Antibody variants against large ribosomal subunit protein uL14A

The target is large ribosomal subunit protein uL14A: MSRGRGAASGTKYRMTLGLPVQAIMNCADNSGAKNLYIVSVFGTGARLNRLPAASCGDMVLATVKKGKPDLRKKIMPAIVVRQRKAWRRKDGVYLYFEDNAGVIVNPKGEMKGSAITGPVAKECADLWPRIASNAGTVV

The starting antibody Fv, with heavy (HC) and light (LC) chains each numbered sequentially, is: VH: QVQLVQSGAEVKKPGASVKVSCKAFGYTFTNSFIHWVRQAPGQGLEWVGWIAGESGYTNYAQKFQGRVTMTRDTSISTAYMELSRLRSDDTAVYYCARLLAGGRGRDIWGQGTMVTVSS VL: DIQMTQSPSSVSASVGDRVTIACRASESVNYRLNWYQQRPGKAPQLLIYAASNLYSGVPSRFSGSGSGTDFTLTINSLQPEDFATYYCQQSFVMTITFGGGTKLEIK

The predicted pose of the binder on its target:
Amino acid sequence: MSRGRGAASGTKYRMTLGLPVQAIMNCADNSGAKNLYIVSVFGTGARLNRLPAASCGDMVLATVKKGKPDLRKKIMPAIVVRQRKAWRRKDGVYLYFEDNAGVIVNPKGEMKGSAITGPVAKECADLWPRIASNAGTVV
Amino acid sequence: QVQLVQSGAEVKKPGASVKVSCKAFGYTFTNSFIHWVRQAPGQGLEWVGWIAGESGYTNYAQKFQGRVTMTRDTSISTAYMELSRLRSDDTAVYYCARLLAGGRGRDIWGQGTMVTVSS
Amino acid sequence: DIQMTQSPSSVSASVGDRVTIACRASESVNYRLNWYQQRPGKAPQLLIYAASNLYSGVPSRFSGSGSGTDFTLTINSLQPEDFATYYCQQSFVMTITFGGGTKLEIK
């Protein structure tokens, strides 16, 4: 069954935004960071008086609050791989994870670590091949 | 209304520096990124870099690394781009913009600032 | 960096014509490709975001399609105000790139 041209193909479906700016998420990679504090969300245009928020597959700027000293006090890009806030998939199923988690990347989306602990949301893996390749489980 | 207003045209000699300002109106400056994009006369658009409003974190195109510095002053909702060691091929209109990346919000461009580098 | 290649570099067409402009990325940008219109002496204006979504206030004669590496902007029934330069732009990664542009000229 073919999809129509345009908007549906390759597009991330709208997800409930589970991680606002100032949220803390676990660091799921093996970089040495334990957690990530979200400072900003990439790609949120000129929205009036709205606190930005992220969902699985979004790129953010974050700082490490716990972890190796050389990682703390730095702002680094990260990608959200799990969220606690449930979201609805196209088939009507609602999913959620037990935690919020992200992985550290560079501005090109390349991971700092080489492995991801725990599952990665399919919405994230579909967007980020480098994350998909380092994921043990994609749900 | 939401807008970005840039400083006026500049004429510079080779080797000098230029600092262009970009003042934001009508939205919370710290919640977004300001991009800088330039366009030489008769040429295409060339991304220079961005600065995050709340943190001041920057990301520059490799071509400009070492010559460009982006800063901001959150108290007056203003971003700055400084380009040093100017050459004649830096002659361009410099735009600041809030680019739409995920379909959320509005895409806003400043009016552009002409920077002319001539001896 | 992700290179964006537009074709053609220019096209001549008449009012009422249908025009198609292509953009190719050197690696997948999934759906995160935007199209801009720039009239002479003006700042660029967003037409299409996320490959196929029409930006607010843009006429329905504009449409976008594609994903991954190959993208198309289509303009149905050209109007006089559509004679401008068109750019694709990826925002898949934080290092933004634009295509080289396609100048649409009146025949």

All structures and binding effects described here come from calculation rather than experiment.

The first mutant puts lysine in place of HC Leu99, in CDR-H3, and is predicted to be neutral. Neither side chain makes a steady contact with the target. The antibody shifts, and HC Arg104 loses its backbone hydrogen bond to target Gly45 and its salt bridge to target Asp58, without evident cost. The starting design remains the parent sequence, the best so far on which each mutant is built.

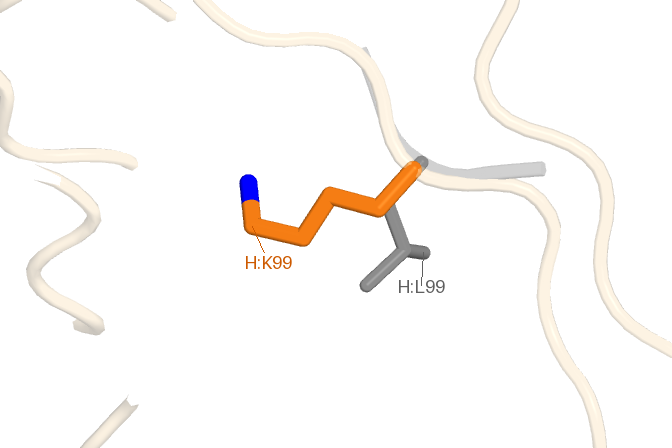
Lysine (orange) in place of HC Leu99 (gray), with no target residue (otherwise blue) near enough to be drawn. Each close-up shows one of several predicted models, with close polar atoms joined by dashes; the description keeps to bonds found in a majority of the models.

Glutamine in place of HC Ala101, also in CDR-H3, is neither favored nor disfavored by the calculation. Both residues lie against target Phe42 and Gly43, and HC Phe33 gains a contact with target Ser40. There seems to be room for a longer polar side chain, but no reward for it.

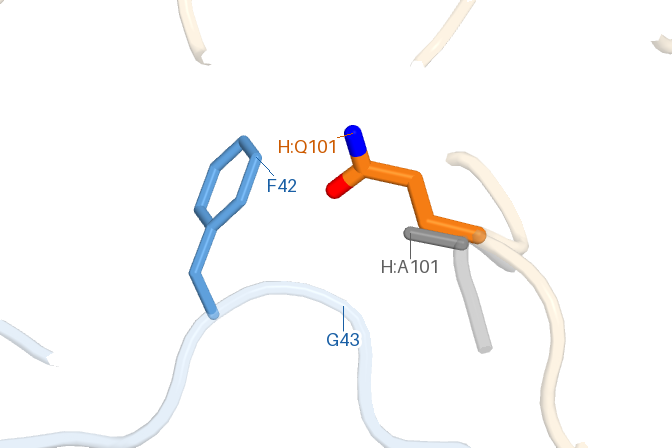
Glutamine in place of HC Ala101, beside target Phe42 and Gly43.

Threonine in place of LC Val93, in CDR-L3, is predicted to be neutral. The swap exchanges a methyl group for a hydroxyl while keeping the branched shape, which may be why both residues rest against target Lys108.

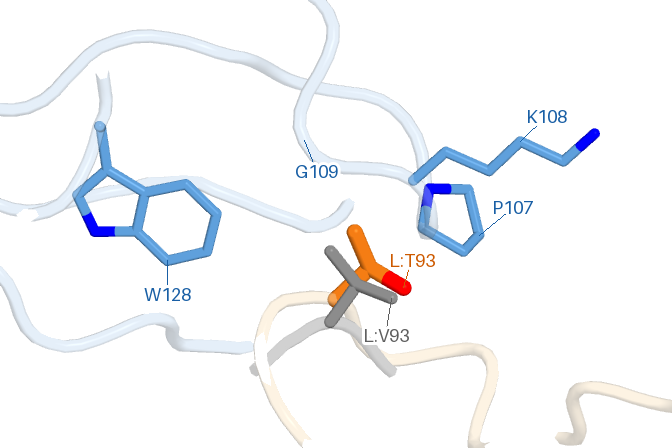
Threonine in place of LC Val93, with target Pro107, Lys108, Gly109 and Trp128.

Valine in place of LC Thr95, further along CDR-L3, leaves the prediction essentially unchanged. Threonine only grazes target Pro107 and Lys108, whereas the nonpolar valine settles against the proline. Elsewhere, LC Tyr31 loses contact with target Gly10, possibly offsetting that gain.

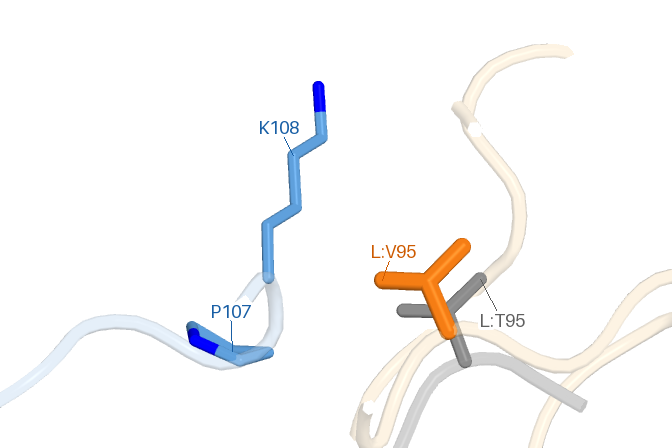
Valine in place of LC Thr95, near target Pro107 and Lys108.

A mutant with leucine in place of both HC Asn31 (CDR-H1) and LC Tyr31 (CDR-L1) is computed to be neutral. The HC leucine gives up asparagine's hydrogen bond to the backbone of target Arg50, keeps target Pro52 and adds target Leu51. The LC leucine retains target Gly10 but loses target Thr11. New hydrophobic contact may roughly balance these losses.

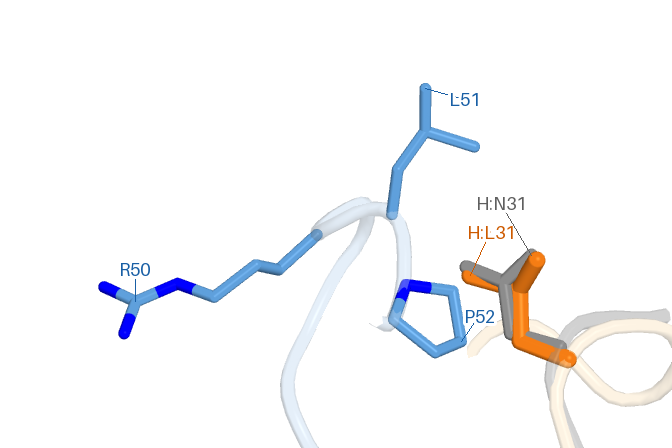
Leucine in place of HC Asn31, with target Arg50, Leu51 and Pro52.

Tyrosine in place of HC Trp50 (CDR-H2), together with arginine in place of LC Val93, is strongly disfavored by the calculation. In the parent sequence, the tryptophan covers target Phe42 and Leu61, and the valine meets target Lys108. The mutant cannot be placed reliably on the target. A smaller ring may cover the hydrophobic patch poorly, or arginine may repel the lysine, but neither swap is tested alone.

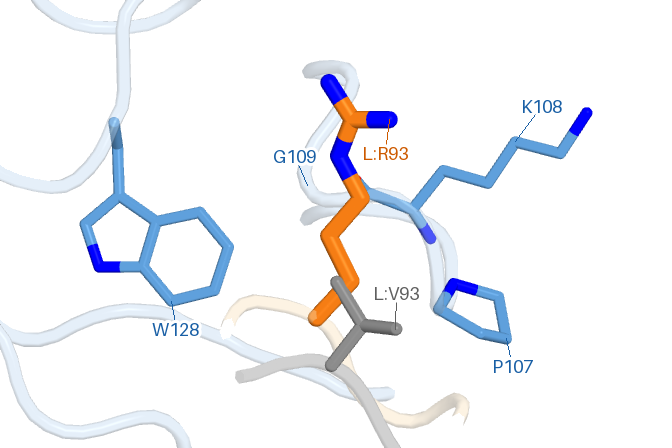
Arginine in place of LC Val93, with target Pro107, Lys108, Gly109 and Trp128.

Arginine in place of HC Gly105 (CDR-H3) and isoleucine in place of LC Val93 are jointly predicted to be neutral. The glycine brushes target Gly45, Ala46 and Arg47, while arginine finds no stable partner. Isoleucine keeps target Lys108 and also reaches target Trp128. Perhaps countering this, HC Arg104 loses its backbone hydrogen bond to target Gly45, and LC Tyr31 leaves target Gly10.

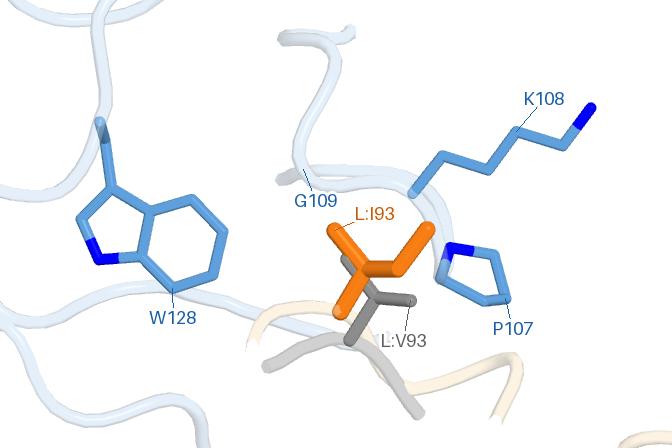
Isoleucine in place of LC Val93, with target Pro107, Lys108, Gly109 and Trp128.

With tryptophan in place of LC Tyr31 and glutamate in place of LC Ser91 (CDR-L3), the calculation shows no clear preference. The larger ring trades target Gly10 and Thr11 for target Leu127. Serine lightly touches target Phe42, an unlikely partner for a carboxylate, and glutamate makes no lasting contact. The backbone hydrogen bond between HC Arg104 and target Gly45 is again lost.

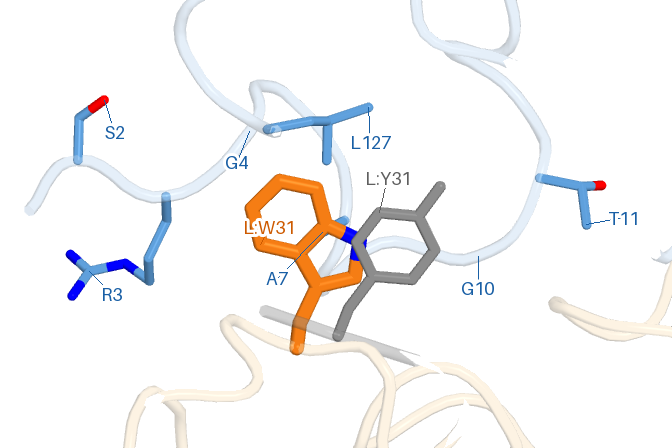
Tryptophan in place of LC Tyr31, with target residues including Gly10, Thr11 and Leu127.

Valine in place of HC Asn31, paired with histidine in place of LC Ile96 (CDR-L3), is predicted to be highly deleterious. The asparagine bonds to the backbone of target Arg50 and touches target Pro52, while the isoleucine just reaches target Phe42. No trustworthy binding arrangement emerges for the mutant. Since leucine is tolerated at HC position 31, the lost hydrogen bond alone is an unlikely cause. Valine's branching or a polar histidine near the phenylalanine could be responsible.

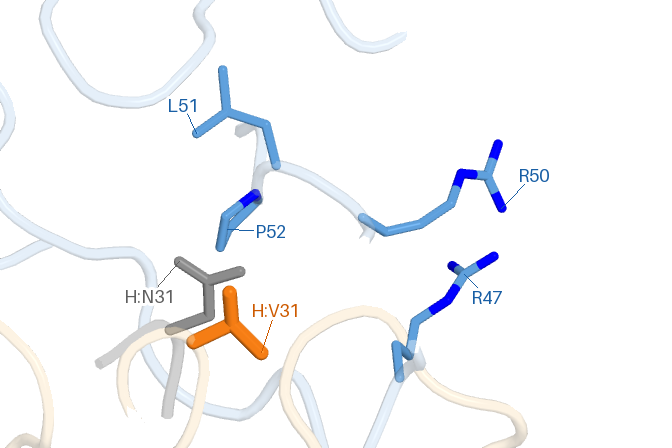
Valine in place of HC Asn31, overlaid on the parent's pose, with target Arg47, Arg50, Leu51 and Pro52.

Leucine in place of HC Arg106 (CDR-H3) plus histidine in place of LC Phe92 (CDR-L3) is predicted to be neutral. Leucine drops arginine's faint contact with target Gly45 and Ala46, and histidine keeps target Trp128 but not target Leu127. The antibody shifts, giving HC Gly102 a backbone hydrogen bond with target Val41. Meanwhile, HC Asn31 leaves target Pro52, and HC Arg104 loses its links to target Gly45 and Asp58. The parent sequence is still the starting design.

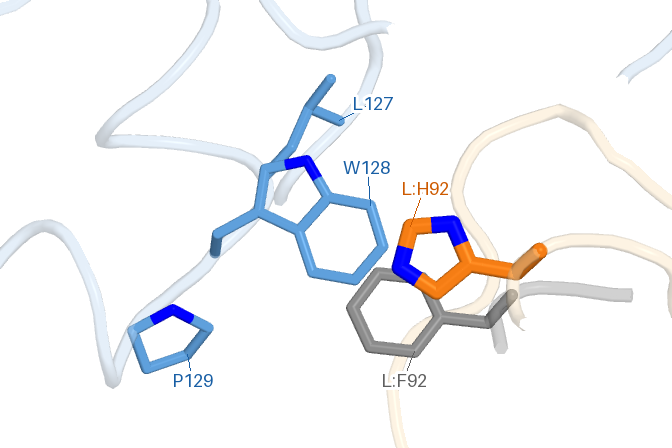
Histidine in place of LC Phe92, with target Leu127, Trp128 and Pro129.

Histidine in place of LC Phe92, combined with valine in place of LC Thr95, is favored by the calculation, and both swaps enter the parent sequence. Histidine again keeps target Trp128 and releases target Leu127, which LC Arg32 now contacts. Valine, like threonine, only skims target Pro107 and Lys108, and HC Phe33 gains target Val41. The smaller ring may let neighboring residues fit more closely. Neither swap can take sole credit, since valine alone is neutral and histidine is never tested by itself.

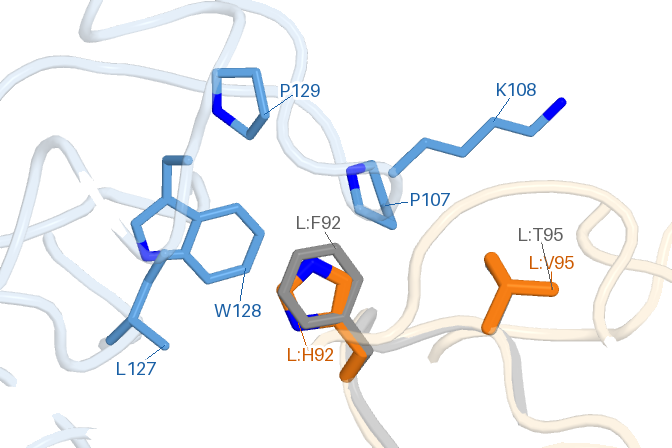
Histidine in place of LC Phe92 and valine in place of LC Thr95, with target Pro107, Lys108, Leu127, Trp128 and Pro129.

Valine in place of HC Tyr57 and arginine in place of HC Asn59, both in CDR-H2, are predicted to be deleterious relative to the new parent sequence. Valine still meets target Leu61 and Ile75, and arginine still meets target Pro107. HC Tyr27 gains target Ala46, but HC Trp50 loses target Phe42. Thinner coverage of the hydrophobic patch is a plausible cause, though either swap could be behind it. Neither is kept.

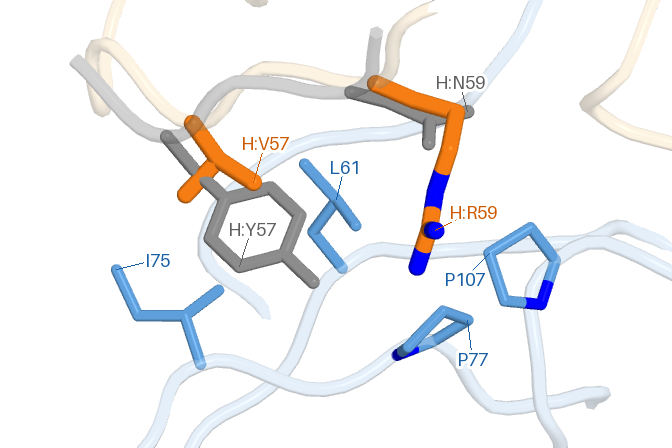
Valine in place of HC Tyr57 and arginine in place of HC Asn59, with target Leu61, Ile75, Pro77 and Pro107.

The mutant with asparagine in place of HC Ala101 and phenylalanine in place of HC Gly105 is disfavored by the calculation and is set aside. In this parent, alanine contacts only target Gly43, and asparagine adds target Phe42. Glycine grazes target Ala46, whereas phenylalanine lies along target Gly43, Thr44 and Gly45. HC Tyr27 also gains target Ala46. These added contacts do not explain the result, although strain in CDR-H3 or the cost of burying an amide might.

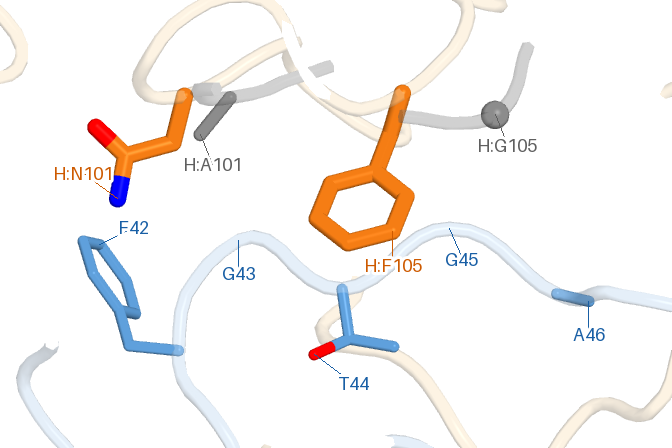
Phenylalanine in place of HC Gly105 and asparagine in place of HC Ala101, along target Phe42 to Ala46.

Threonine in place of LC Val93, now between LC His92 and Val95 in the loop, is predicted to be beneficial and joins the parent sequence. Valine here touches target Lys108 and Trp128, while threonine keeps only the lysine, so the contacts offer no clear explanation. The same swap is neutral in the starting design, suggesting that any advantage of a hydroxyl near the lysine depends on the neighboring swaps.

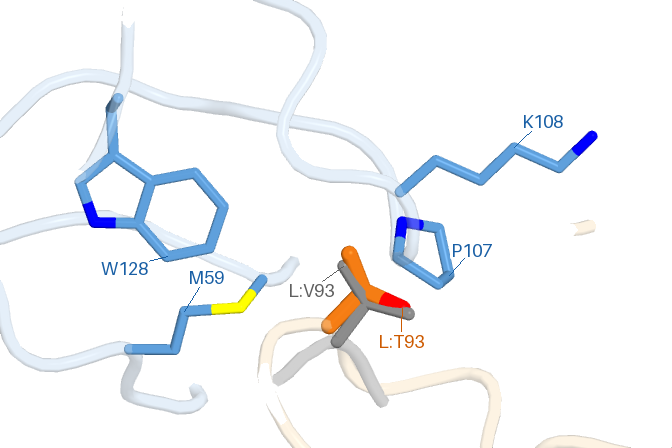
Threonine in place of LC Val93, with target Met59, Pro107, Lys108 and Trp128.

The best design overall carries LC His92, Thr93 and Val95 and is strongly favored over the start by the calculation: VH: QVQLVQSGAEVKKPGASVKVSCKAFGYTFTNSFIHWVRQAPGQGLEWVGWIAGESGYTNYAQKFQGRVTMTRDTSISTAYMELSRLRSDDTAVYYCARLLAGGRGRDIWGQGTMVTVSS VL: DIQMTQSPSSVSASVGDRVTIACRASESVNYRLNWYQQRPGKAPQLLIYAASNLYSGVPSRFSGSGSGTDFTLTINSLQPEDFATYYCQQSHTMVITFGGGTKLEIK

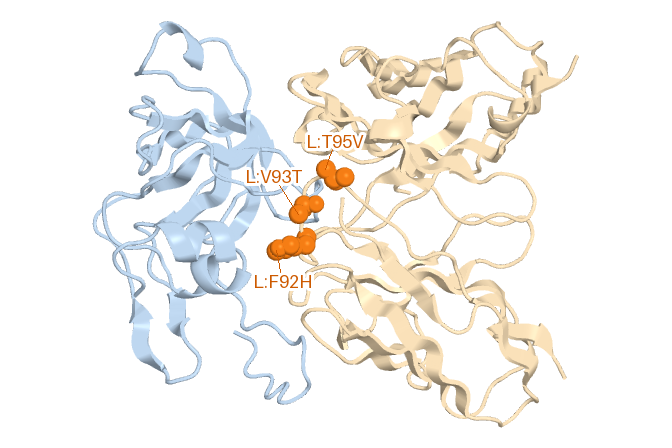
The final complex, with the target pale blue, the antibody pale orange and the changed side chains as orange spheres.

In this confidently modelled complex, the interface centers on a hydrophobic patch around target Phe42 and Leu61. HC Phe33 and Trp50 cover both residues, and HC Tyr57 extends the coverage to target Ile75. LC Met94 contacts target Phe42, Met59, Leu61, Pro77 and Pro107, and forms a backbone hydrogen bond with the last. Around this core, HC Ala101 bonds to the backbone of target Gly43, and LC Asn30, Arg32 and His92 bond to the backbones of target Asp126, Gly57 and Leu127, respectively. HC Arg104 forms a salt bridge with target Asp58, although some neutral mutants lack it.

The predictions favor keeping the HC aromatics over the patch, along with the untested LC Met94. Around that methionine they favor a combination: histidine at LC 92 against target Trp128, a small polar branched residue at LC 93 beside target Lys108, and a small nonpolar one at LC 95 against target Pro107. They give no reward for extra bulk at HC 101 or 105. On the evidence of paired swaps only, they also caution against shrinking HC Trp50 or Tyr57, placing arginine near target Pro107 and Lys108, and combining valine at HC 31 with histidine at LC 96.